# Mutating a nanobody against a bacterial GIY-YIG nuclease family protein

The target, a bacterial GIY-YIG nuclease family protein: MSYHTYILKSESHGTYYYGCSEDVEERLKQHNAGRVRYTKGRRPWKLHHVEEFETRSEARKRESFFKSIDGYTFLKSAGII

The starting nanobody, numbered sequentially rather than by an antibody scheme: QVQLVETGGGLVQPGGSLRLSCTASGYTFSKYSMNWVRQAPGKGLEWLSGITSNGRLRYYVDSVKGRFTISRDNAKNTLYLQMNSLQPDDTAVYFCARHDPRDPSGPFAYWGQGTQVTVSS

The two are predicted to dock like this:
Amino acid sequence: MSYHTYILKSESHGTYYYGCSEDVEERLKQHNAGRVRYTKGRRPWKLHHVEEFETRSEARKRESFFKSIDGYTFLKSAGII
Amino acid sequence: QVQLVETGGGLVQPGGSLRLSCTASGYTFSKYSMNWVRQAPGKGLEWLSGITSNGRLRYYVDSVKGRFTISRDNAKNTLYLQMNSLQPDDTAVYFCARHDPRDPSGPFAYWGQGTQVTVSS
């Protein structure tokens, strides 16, 4: 069973959303169905980047890193965003 | 010992196509996501595409979406990048790369030596 840290990109605004899930495909459907208050206003979203982990703790730690200033610097330098 | 070896680069005319391969050894290929990145002369790294360990999710930077297709064959320990509609701006060394989930703050931990793609008339 895998845990995922994911990055979505808004097709309408070009902004990014960071999250984690066991089922990225189902979670993306929820975002695009308007079931997530934070993301519904900038639909549609596409899957931009994914990382896989064996544990939920690893995936949450990676998500927190992406949301930090150091994570932003890393994502820019690697060309991911 | 993790080894990643890229092949399939070369010289192609604008509008042409190439298929890159990356053969992996030294680890259980089917357990890891894989990525393609490139670096043009004198430029920084550019992440292009990724694919999950089981191949179900494939994702791309906007500049290559619709032109490039990532795929993998876990039985052959091989990652692919099909590149269509190539333009001079696609000229670069192309690398396959794997991240290390135990270093959550680090860059991709493993890289191949790269294969040169040159798009020129």

The effect of each mutation, like every structure described here, is inferred from computation rather than measured.

Trial 1. In the binder's CDR3, valine in place of Pro101, isoleucine in place of Pro104 and leucine in place of both Ser105 and Pro107 leave predicted binding about unchanged. Each position keeps its target partners: 101 rests on Phe53, 104 on Lys61 with a backbone hydrogen bond to Arg62, 105 on Phe65 and 107 on Phe74. The more hydrophobic side chains seem to find nothing new, and the starting sequence remains the working design.

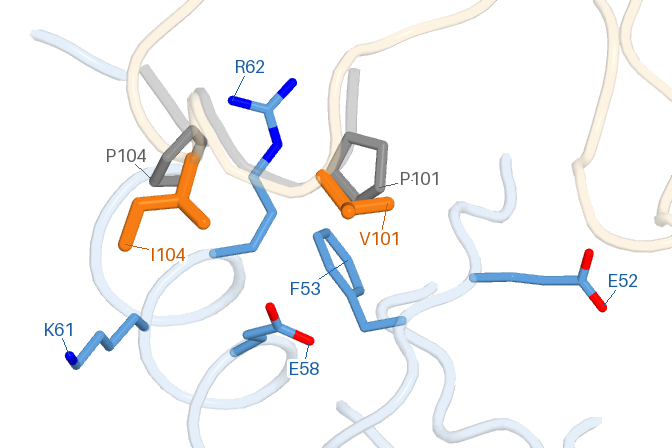
Isoleucine in place of Pro104 and valine in place of Pro101, with old side chains gray, new ones orange and target residues, including Phe53, Lys61 and Arg62, blue. These views use one predicted model apiece and draw its polar contacts as dashes; some don't hold up in repeat predictions, and the text doesn't count them.

Trial 2. The binder receives lysine in place of Ser33, tyrosine in place of Asn35, glutamate in place of Tyr59 and serine in place of Phe108. The predicted verdict is a large loss. Of the four original residues, only Tyr59 is well engaged, lying along target Leu47, His48, His49 and Val50 and hydrogen bonding to the Val50 backbone. The variant cannot be placed reliably on the target, so the cause stays open, and it is dropped.

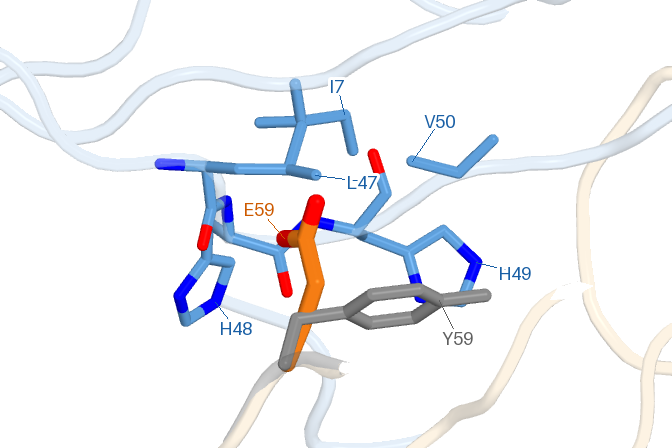
Glutamate in place of Tyr59 beside target Leu47 to Val50, with the variant laid onto the earlier design's pose.

Trial 3. The mutant with tryptophan in place of Tyr32 and isoleucine in place of Leu57 is classed as strongly affinity-reducing in the prediction. Binder Tyr32 only grazes target Glu52, while Leu57 nestles against target Val24, Glu25 and Leu47. Either the larger ring or the shifted branch point could spoil the fit, but no dependable pose emerges to tell us. Neither mutation is kept.

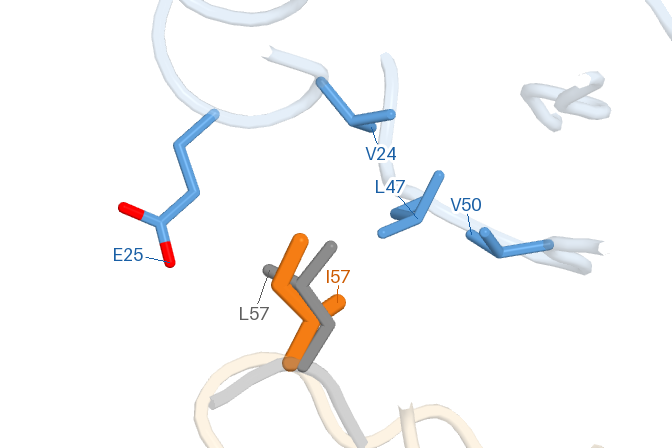
Isoleucine in place of Leu57, with target Val24, Glu25, Leu47 and Val50.

Trial 4. Tyrosine in place of both Ser33 and Pro104, glutamate in place of Leu57 and glutamine in place of Gly106 are predicted to be very detrimental to binding relative to the working design. The variant has no trustworthy pose and is discarded. In the old arrangement, binder Glu57 would sit beside target Glu25, and Tyr104 would need room where a compact proline meets target Lys61. Charge repulsion and crowding are both plausible.

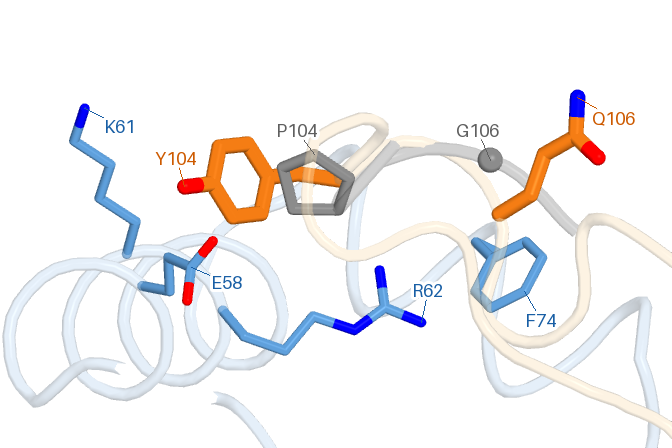
Tyrosine in place of Pro104 and glutamine in place of Gly106, with target Glu58, Lys61, Arg62 and Phe74.

Trial 5. In silico, glutamate in place of Asp103 should not appreciably alter affinity. Neither acid makes a lasting contact with the target, so the extra methylene presumably has nothing to act on. The working design keeps Asp103.

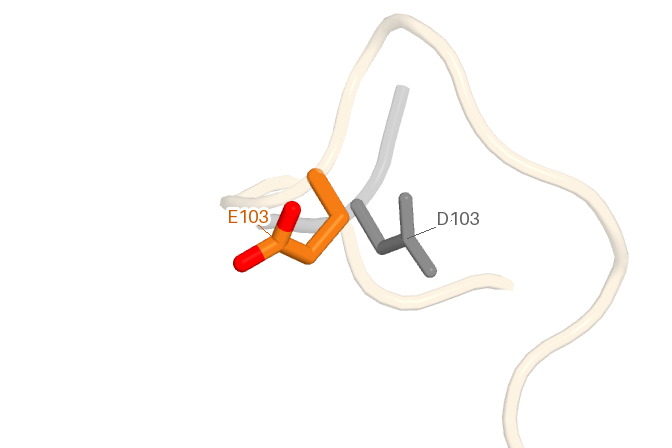
Glutamate in place of Asp103, with no target residue near enough to draw.

Trial 6. Tryptophan in place of Gly106 strengthens predicted binding. The glycine only brushes target Arg62 and Phe74, whereas the tryptophan lies against target His49, Glu51 and Ile80. Its broad indole ring probably helps by covering surface that glycine cannot reach. Trp106 joins the working design.

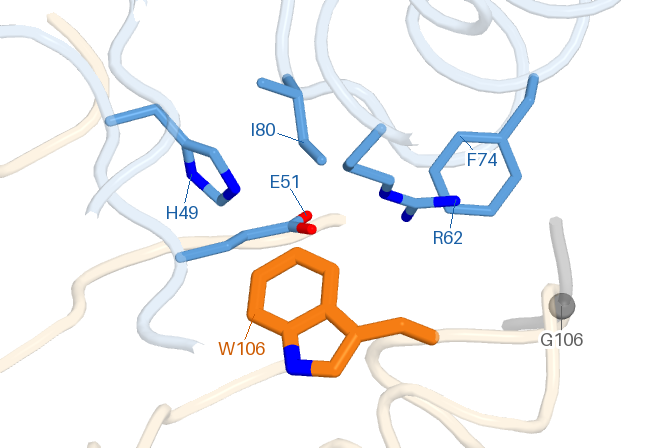
Tryptophan in place of Gly106 among target His49, Glu51, Arg62, Phe74 and Ile80, with the old binder laid onto the new pose.

Trial 7. This trial puts threonine in place of Ser33, glycine in place of Ser53, alanine in place of Trp106 and proline in place of Ala109. The computed verdict is a large loss. Binder Ala106 makes a backbone hydrogen bond to target Arg62 but gives up the indole's packing. Thr33 gains a side-chain hydrogen bond to target Glu52 while Gly53 loses one, and Pro109 stays out of contact. Other contacts shift too, and the salt bridge from binder Asp62 to target Lys9 disappears. No single mutation can be blamed, and none is kept.

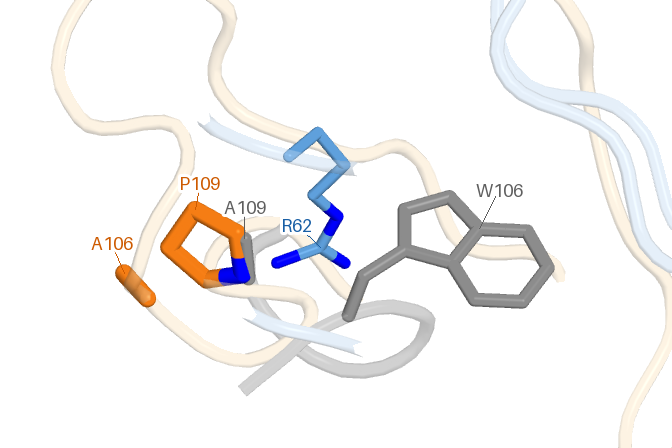
Alanine in place of Trp106 and proline in place of Ala109, with target Arg62 and the old binder laid onto the new pose.

Trial 8. The prediction classes leucine in place of Tyr59 as strongly affinity-reducing. Leucine still covers target Leu47 to Val50 but has no hydroxyl to offer the Val50 backbone. Binder Trp47 also loses target His48, and binder Leu57 loses target Val24, although Pro101 picks up target Glu58. Exchanging a flat ring for a branched side chain appears to unsettle the neighbouring packing as well as removing a bond. Tyr59 stays.

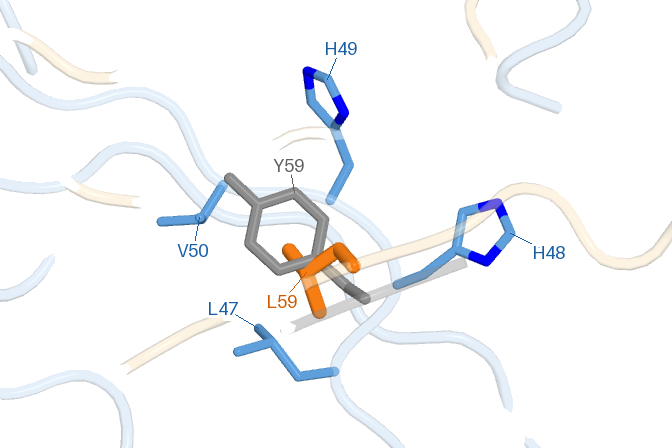
Leucine in place of Tyr59, with target Leu47, His48, His49 and Val50.

Trial 9. Serine in place of Tyr32, together with leucine in place of Tyr59, is expected to be very detrimental to binding compared with the working design. Binder position 32 remains at the fringe of target Glu52. Leu59 again lacks the hydrogen bond, and the same neighbouring contacts vanish, which suggests the same problem as in trial 8. New packing of binder Pro104 on target Lys61 and Arg62 does not compensate, and the pair is dropped.

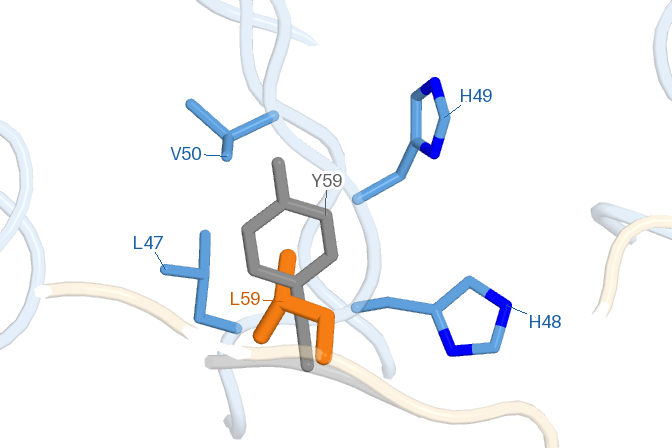
Leucine in place of Tyr59, beside the target stretch from Leu47 to Val50.

Trial 10. In silico, glycine in place of Ser53 should lower affinity sharply. The binder's backbone hydrogen bond to target Glu52 survives, but the one from the serine hydroxyl is gone. With no other contact changing, this is good reason to infer that the hydroxyl matters, as a small donor well suited to an acidic partner. Ser53 is retained.

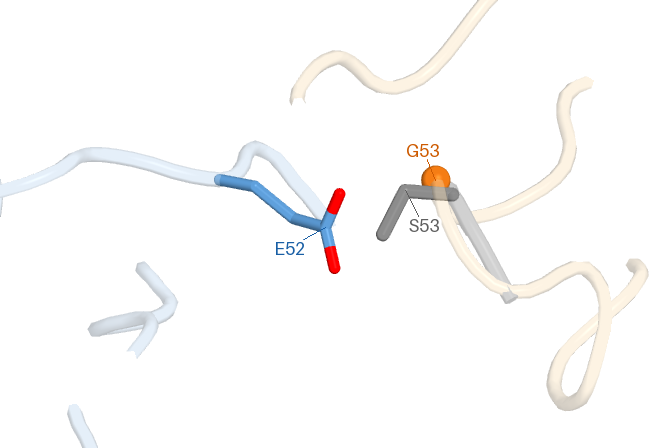
Glycine in place of Ser53, with target Glu52.

Trial 11. Glutamate in place of His99 greatly weakens predicted binding. The histidine lightly touches target Glu52 and Phe53, while the glutamate presses against target Glu51. Repulsion between the two carboxylates is the likely cost, and a new hydrogen bond from binder Ser33 to target Glu52 does not offset it. The working design is unchanged.

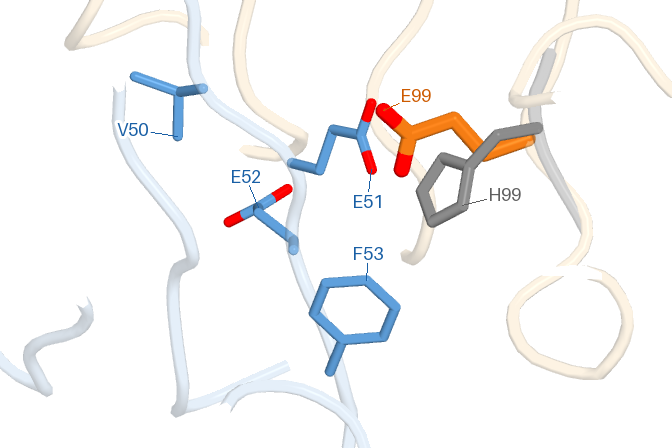
Glutamate in place of His99, with target Val50, Glu51, Glu52 and Phe53.

Trial 12. The binder takes histidine in place of Ser33, asparagine in place of Ser53, glutamine in place of Tyr59 and tryptophan in place of Pro104. The modelled verdict is a large loss. Both serines hydrogen bond to target Glu52 in the working design, and larger residues may not fit there. That remains a guess, because the variant settles into no convincing pose. It is set aside.

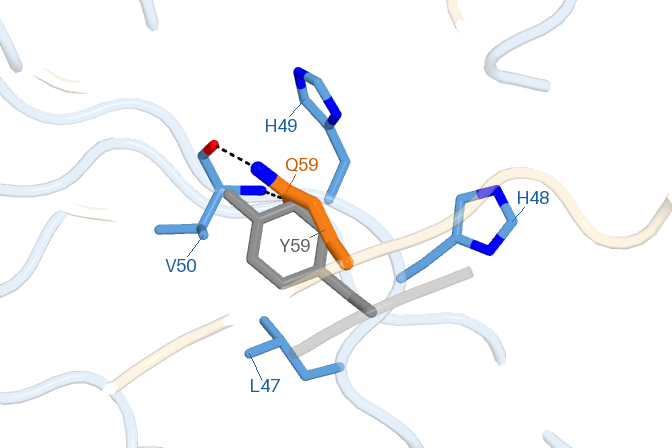
Glutamine in place of Tyr59, with target Leu47 to Val50.

Trial 13. The mutant with glycine in place of Tyr59, asparagine in place of Pro101, threonine in place of Ser105 and glycine in place of Trp106 is predicted to be affinity-enhancing. Binder Gly59 and Asn101 hardly reach the target, but Thr105 settles on target Phe65 and the Gly106 backbone bonds to target Arg62. Binder Thr52 and Leu57 now meet target Val50, and Ser33 gains a hydrogen bond to target Glu52. The binder may reseat itself once both large rings are gone, although the contacts do not fully explain the gain. Evidently neither Tyr59, with its hydrogen bond, nor Trp106 is indispensable. All four mutations enter the working design.

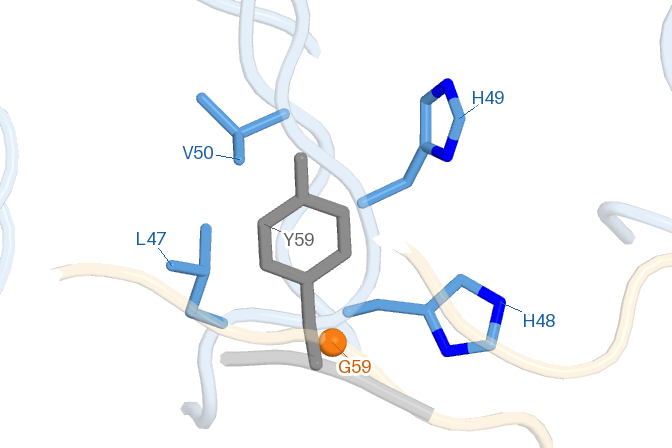
Glycine in place of Tyr59, with target Leu47, His48, His49 and Val50.

Trial 14. Isoleucine in place of His99 and glutamine in place of Asn101 are predicted to be highly beneficial for binding relative to the working design. Binder Ile99 keeps the histidine's contact with target Phe53 and adds Glu51. Gln101, a methylene longer than asparagine, reaches the backbone of target Glu52 with a hydrogen bond and lies against Phe53. Binder Lys31 also forms a salt bridge with target Glu54. Uncharged packing and a longer polar reach seem to suit this acidic strand, though their shares cannot be separated. Both mutations are carried forward.

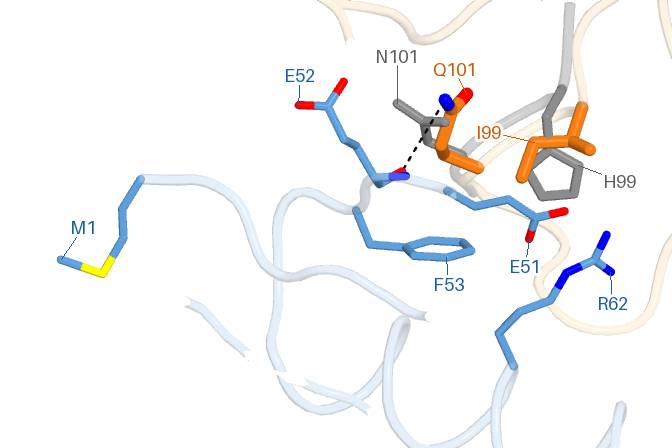
Isoleucine in place of His99 and glutamine in place of Asn101, near target Glu51, Glu52 and Phe53.

Trial 15. In silico, threonine in place of Ser33, glutamine in place of Arg58, tyrosine in place of Gly59 and histidine in place of Ile99 should lower affinity greatly. Binder Tyr59 recovers its old contacts, and Thr33 and His99 both hydrogen bond to target Glu52. However, Gln58 has no steady partner, binder Leu57 leaves target Val50, and binder Tyr60 loses a backbone hydrogen bond to target His48. Contacts gained at mutated positions may come at their neighbours' expense. The working design stands.

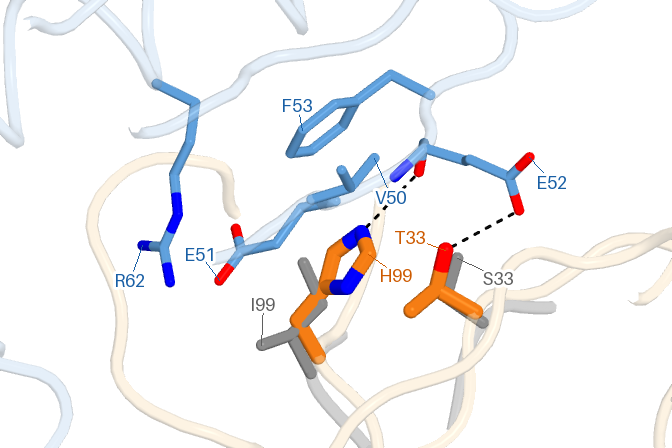
Histidine in place of Ile99 and threonine in place of Ser33, with target Val50 to Phe53 and Arg62.

Trial 16. Threonine in place of Gly59, tryptophan in place of Pro104, tyrosine in place of Thr105 and lysine in place of Gly106 weaken predicted binding. Binder Thr59 touches target Leu47 to His49, and both new rings find target Phe65. Yet positions 104 and 106 lose their backbone hydrogen bonds to target Arg62, and binder Thr52 and Leu57 part from target Val50 and Leu47, respectively. The bulkier loop may displace the binder, and the set is rejected.

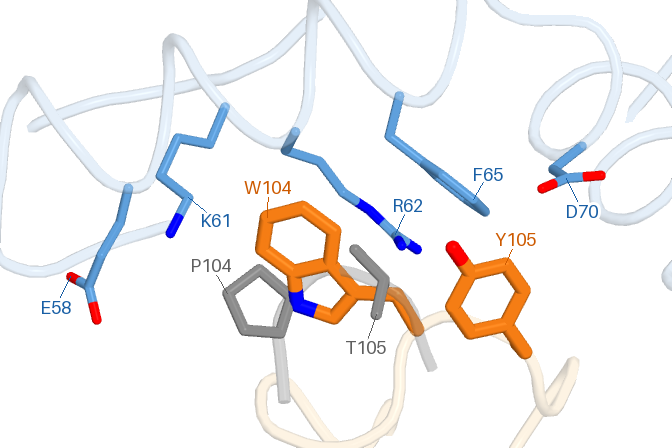
Tryptophan in place of Pro104 and tyrosine in place of Thr105 near target Lys61, Arg62, Phe65 and Asp70, with the old binder laid onto the new pose.

Trial 17. The mutations are glutamate in place of Leu57 and tyrosine in place of Ile99. The predicted verdict is a large loss. Binder Leu57 occupies a largely hydrophobic patch of target Val24, Leu47 and Val50, edged by Glu25, which is probably a poor home for an acid. Tyrosine may also be too large beside target Glu51 and Phe53. No reliable pose is available to test either idea, and neither mutation is kept.

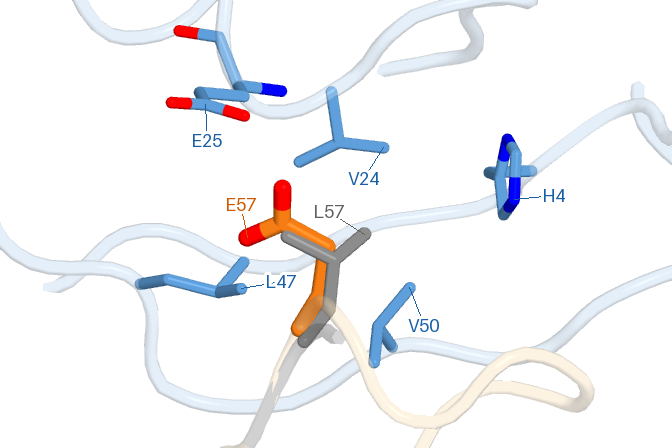
Glutamate in place of Leu57, near target Val24, Glu25, Leu47 and Val50.

Trial 18. A mutant with histidine in place of Ser33, arginine in place of Ser53, tryptophan in place of Ile99 and valine in place of Thr105 is computed to be strongly affinity-reducing. The first three mutations add bulk where the binder fits closely against target Glu51 to Phe53, while valine removes a hydroxyl near target Lys61 and Phe65. Crowding is a reasonable suspicion, but the variant's placement is too uncertain to confirm it. The working design stays.

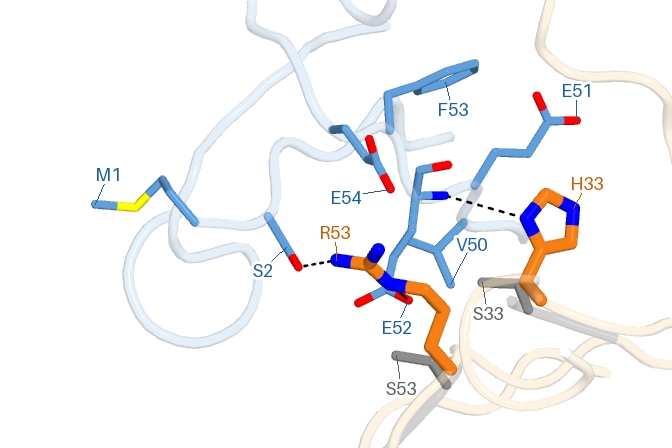
Arginine in place of Ser53 and histidine in place of Ser33, near target Val50 to Glu54.

Trial 19. Histidine in place of Ile99 and glutamate in place of Gln101 are expected to be very detrimental to binding relative to the working design. Binder His99 still meets target Glu51 and Phe53 and bonds to the Glu52 backbone. Glu101 loses the glutamine's bond to that backbone and only skims target Phe53 and Glu58. The salt bridge from binder Lys31 to target Glu54 also goes, along with some packing elsewhere. A carboxylate lacks the amide's donor and may be repelled here, though this trial does not isolate it. Both mutations are dropped.

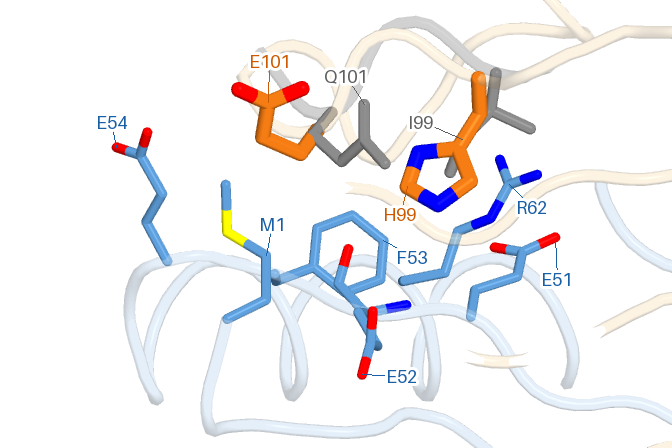
Histidine in place of Ile99 and glutamate in place of Gln101, near target Glu51 to Glu54 and Arg62.

The best design overall comes from trial 14. It has a confidently modelled interface and is predicted to bind far better than the starting nanobody. It carries glycine in place of Tyr59, isoleucine in place of His99, glutamine in place of Pro101 and threonine in place of Ser105.

Its sequence: QVQLVETGGGLVQPGGSLRLSCTASGYTFSKYSMNWVRQAPGKGLEWLSGITSNGRLRGYVDSVKGRFTISRDNAKNTLYLQMNSLQPDDTAVYFCARIDQRDPTGPFAYWGQGTQVTVSS

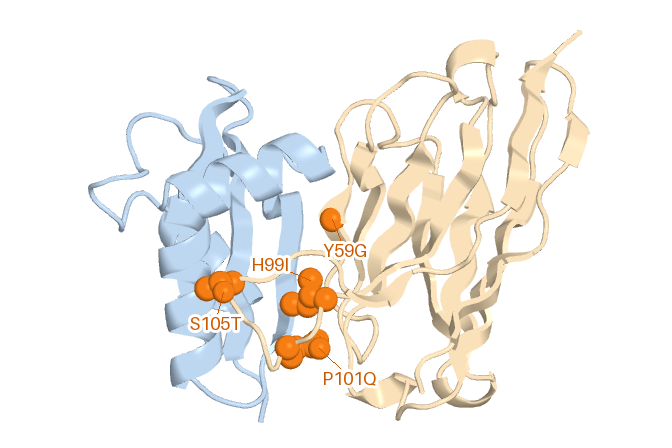
The final complex, with the target pale blue, the binder pale orange and side chains that differ from the start as orange spheres.

Along the target's stretch from Glu51 to Glu54, the predictions favor small hydrogen-bond donors and uncharged packing. Binder Ser33 and Ser53 hold target Glu52, with the clearest evidence for the Ser53 hydroxyl. Binder Ile99 and Gln101, favored as a pair, cover target Phe53 and reach the adjacent backbone, while Lys31 pairs with target Glu54.

On either side, they favor keeping the hydrophobic contacts: binder Leu57 on target Val24, Leu47 and Val50, binder Trp47 on target His48, His49 and Ile80, and binder Pro107 and Phe108 on target Phe74. Compact residues at binder positions 104 to 106 meet target Lys61 and Phe65 and let the backbone bond to Arg62. Salt bridges from binder Arg56 to target Glu25, and from binder Asp62 to target Lys9 and Lys46, are present but never directly tested.

Binder positions 59 and 106 appear to depend on context. Tryptophan at 106 helps alongside Tyr59, yet the best design has glycine at both. The predictions disfavor leucine at 59, glycine at 53 and glutamate at 99. On weaker evidence from combined mutations, they also favor avoiding acids at 57 and 101 and large side chains at 33 and 53.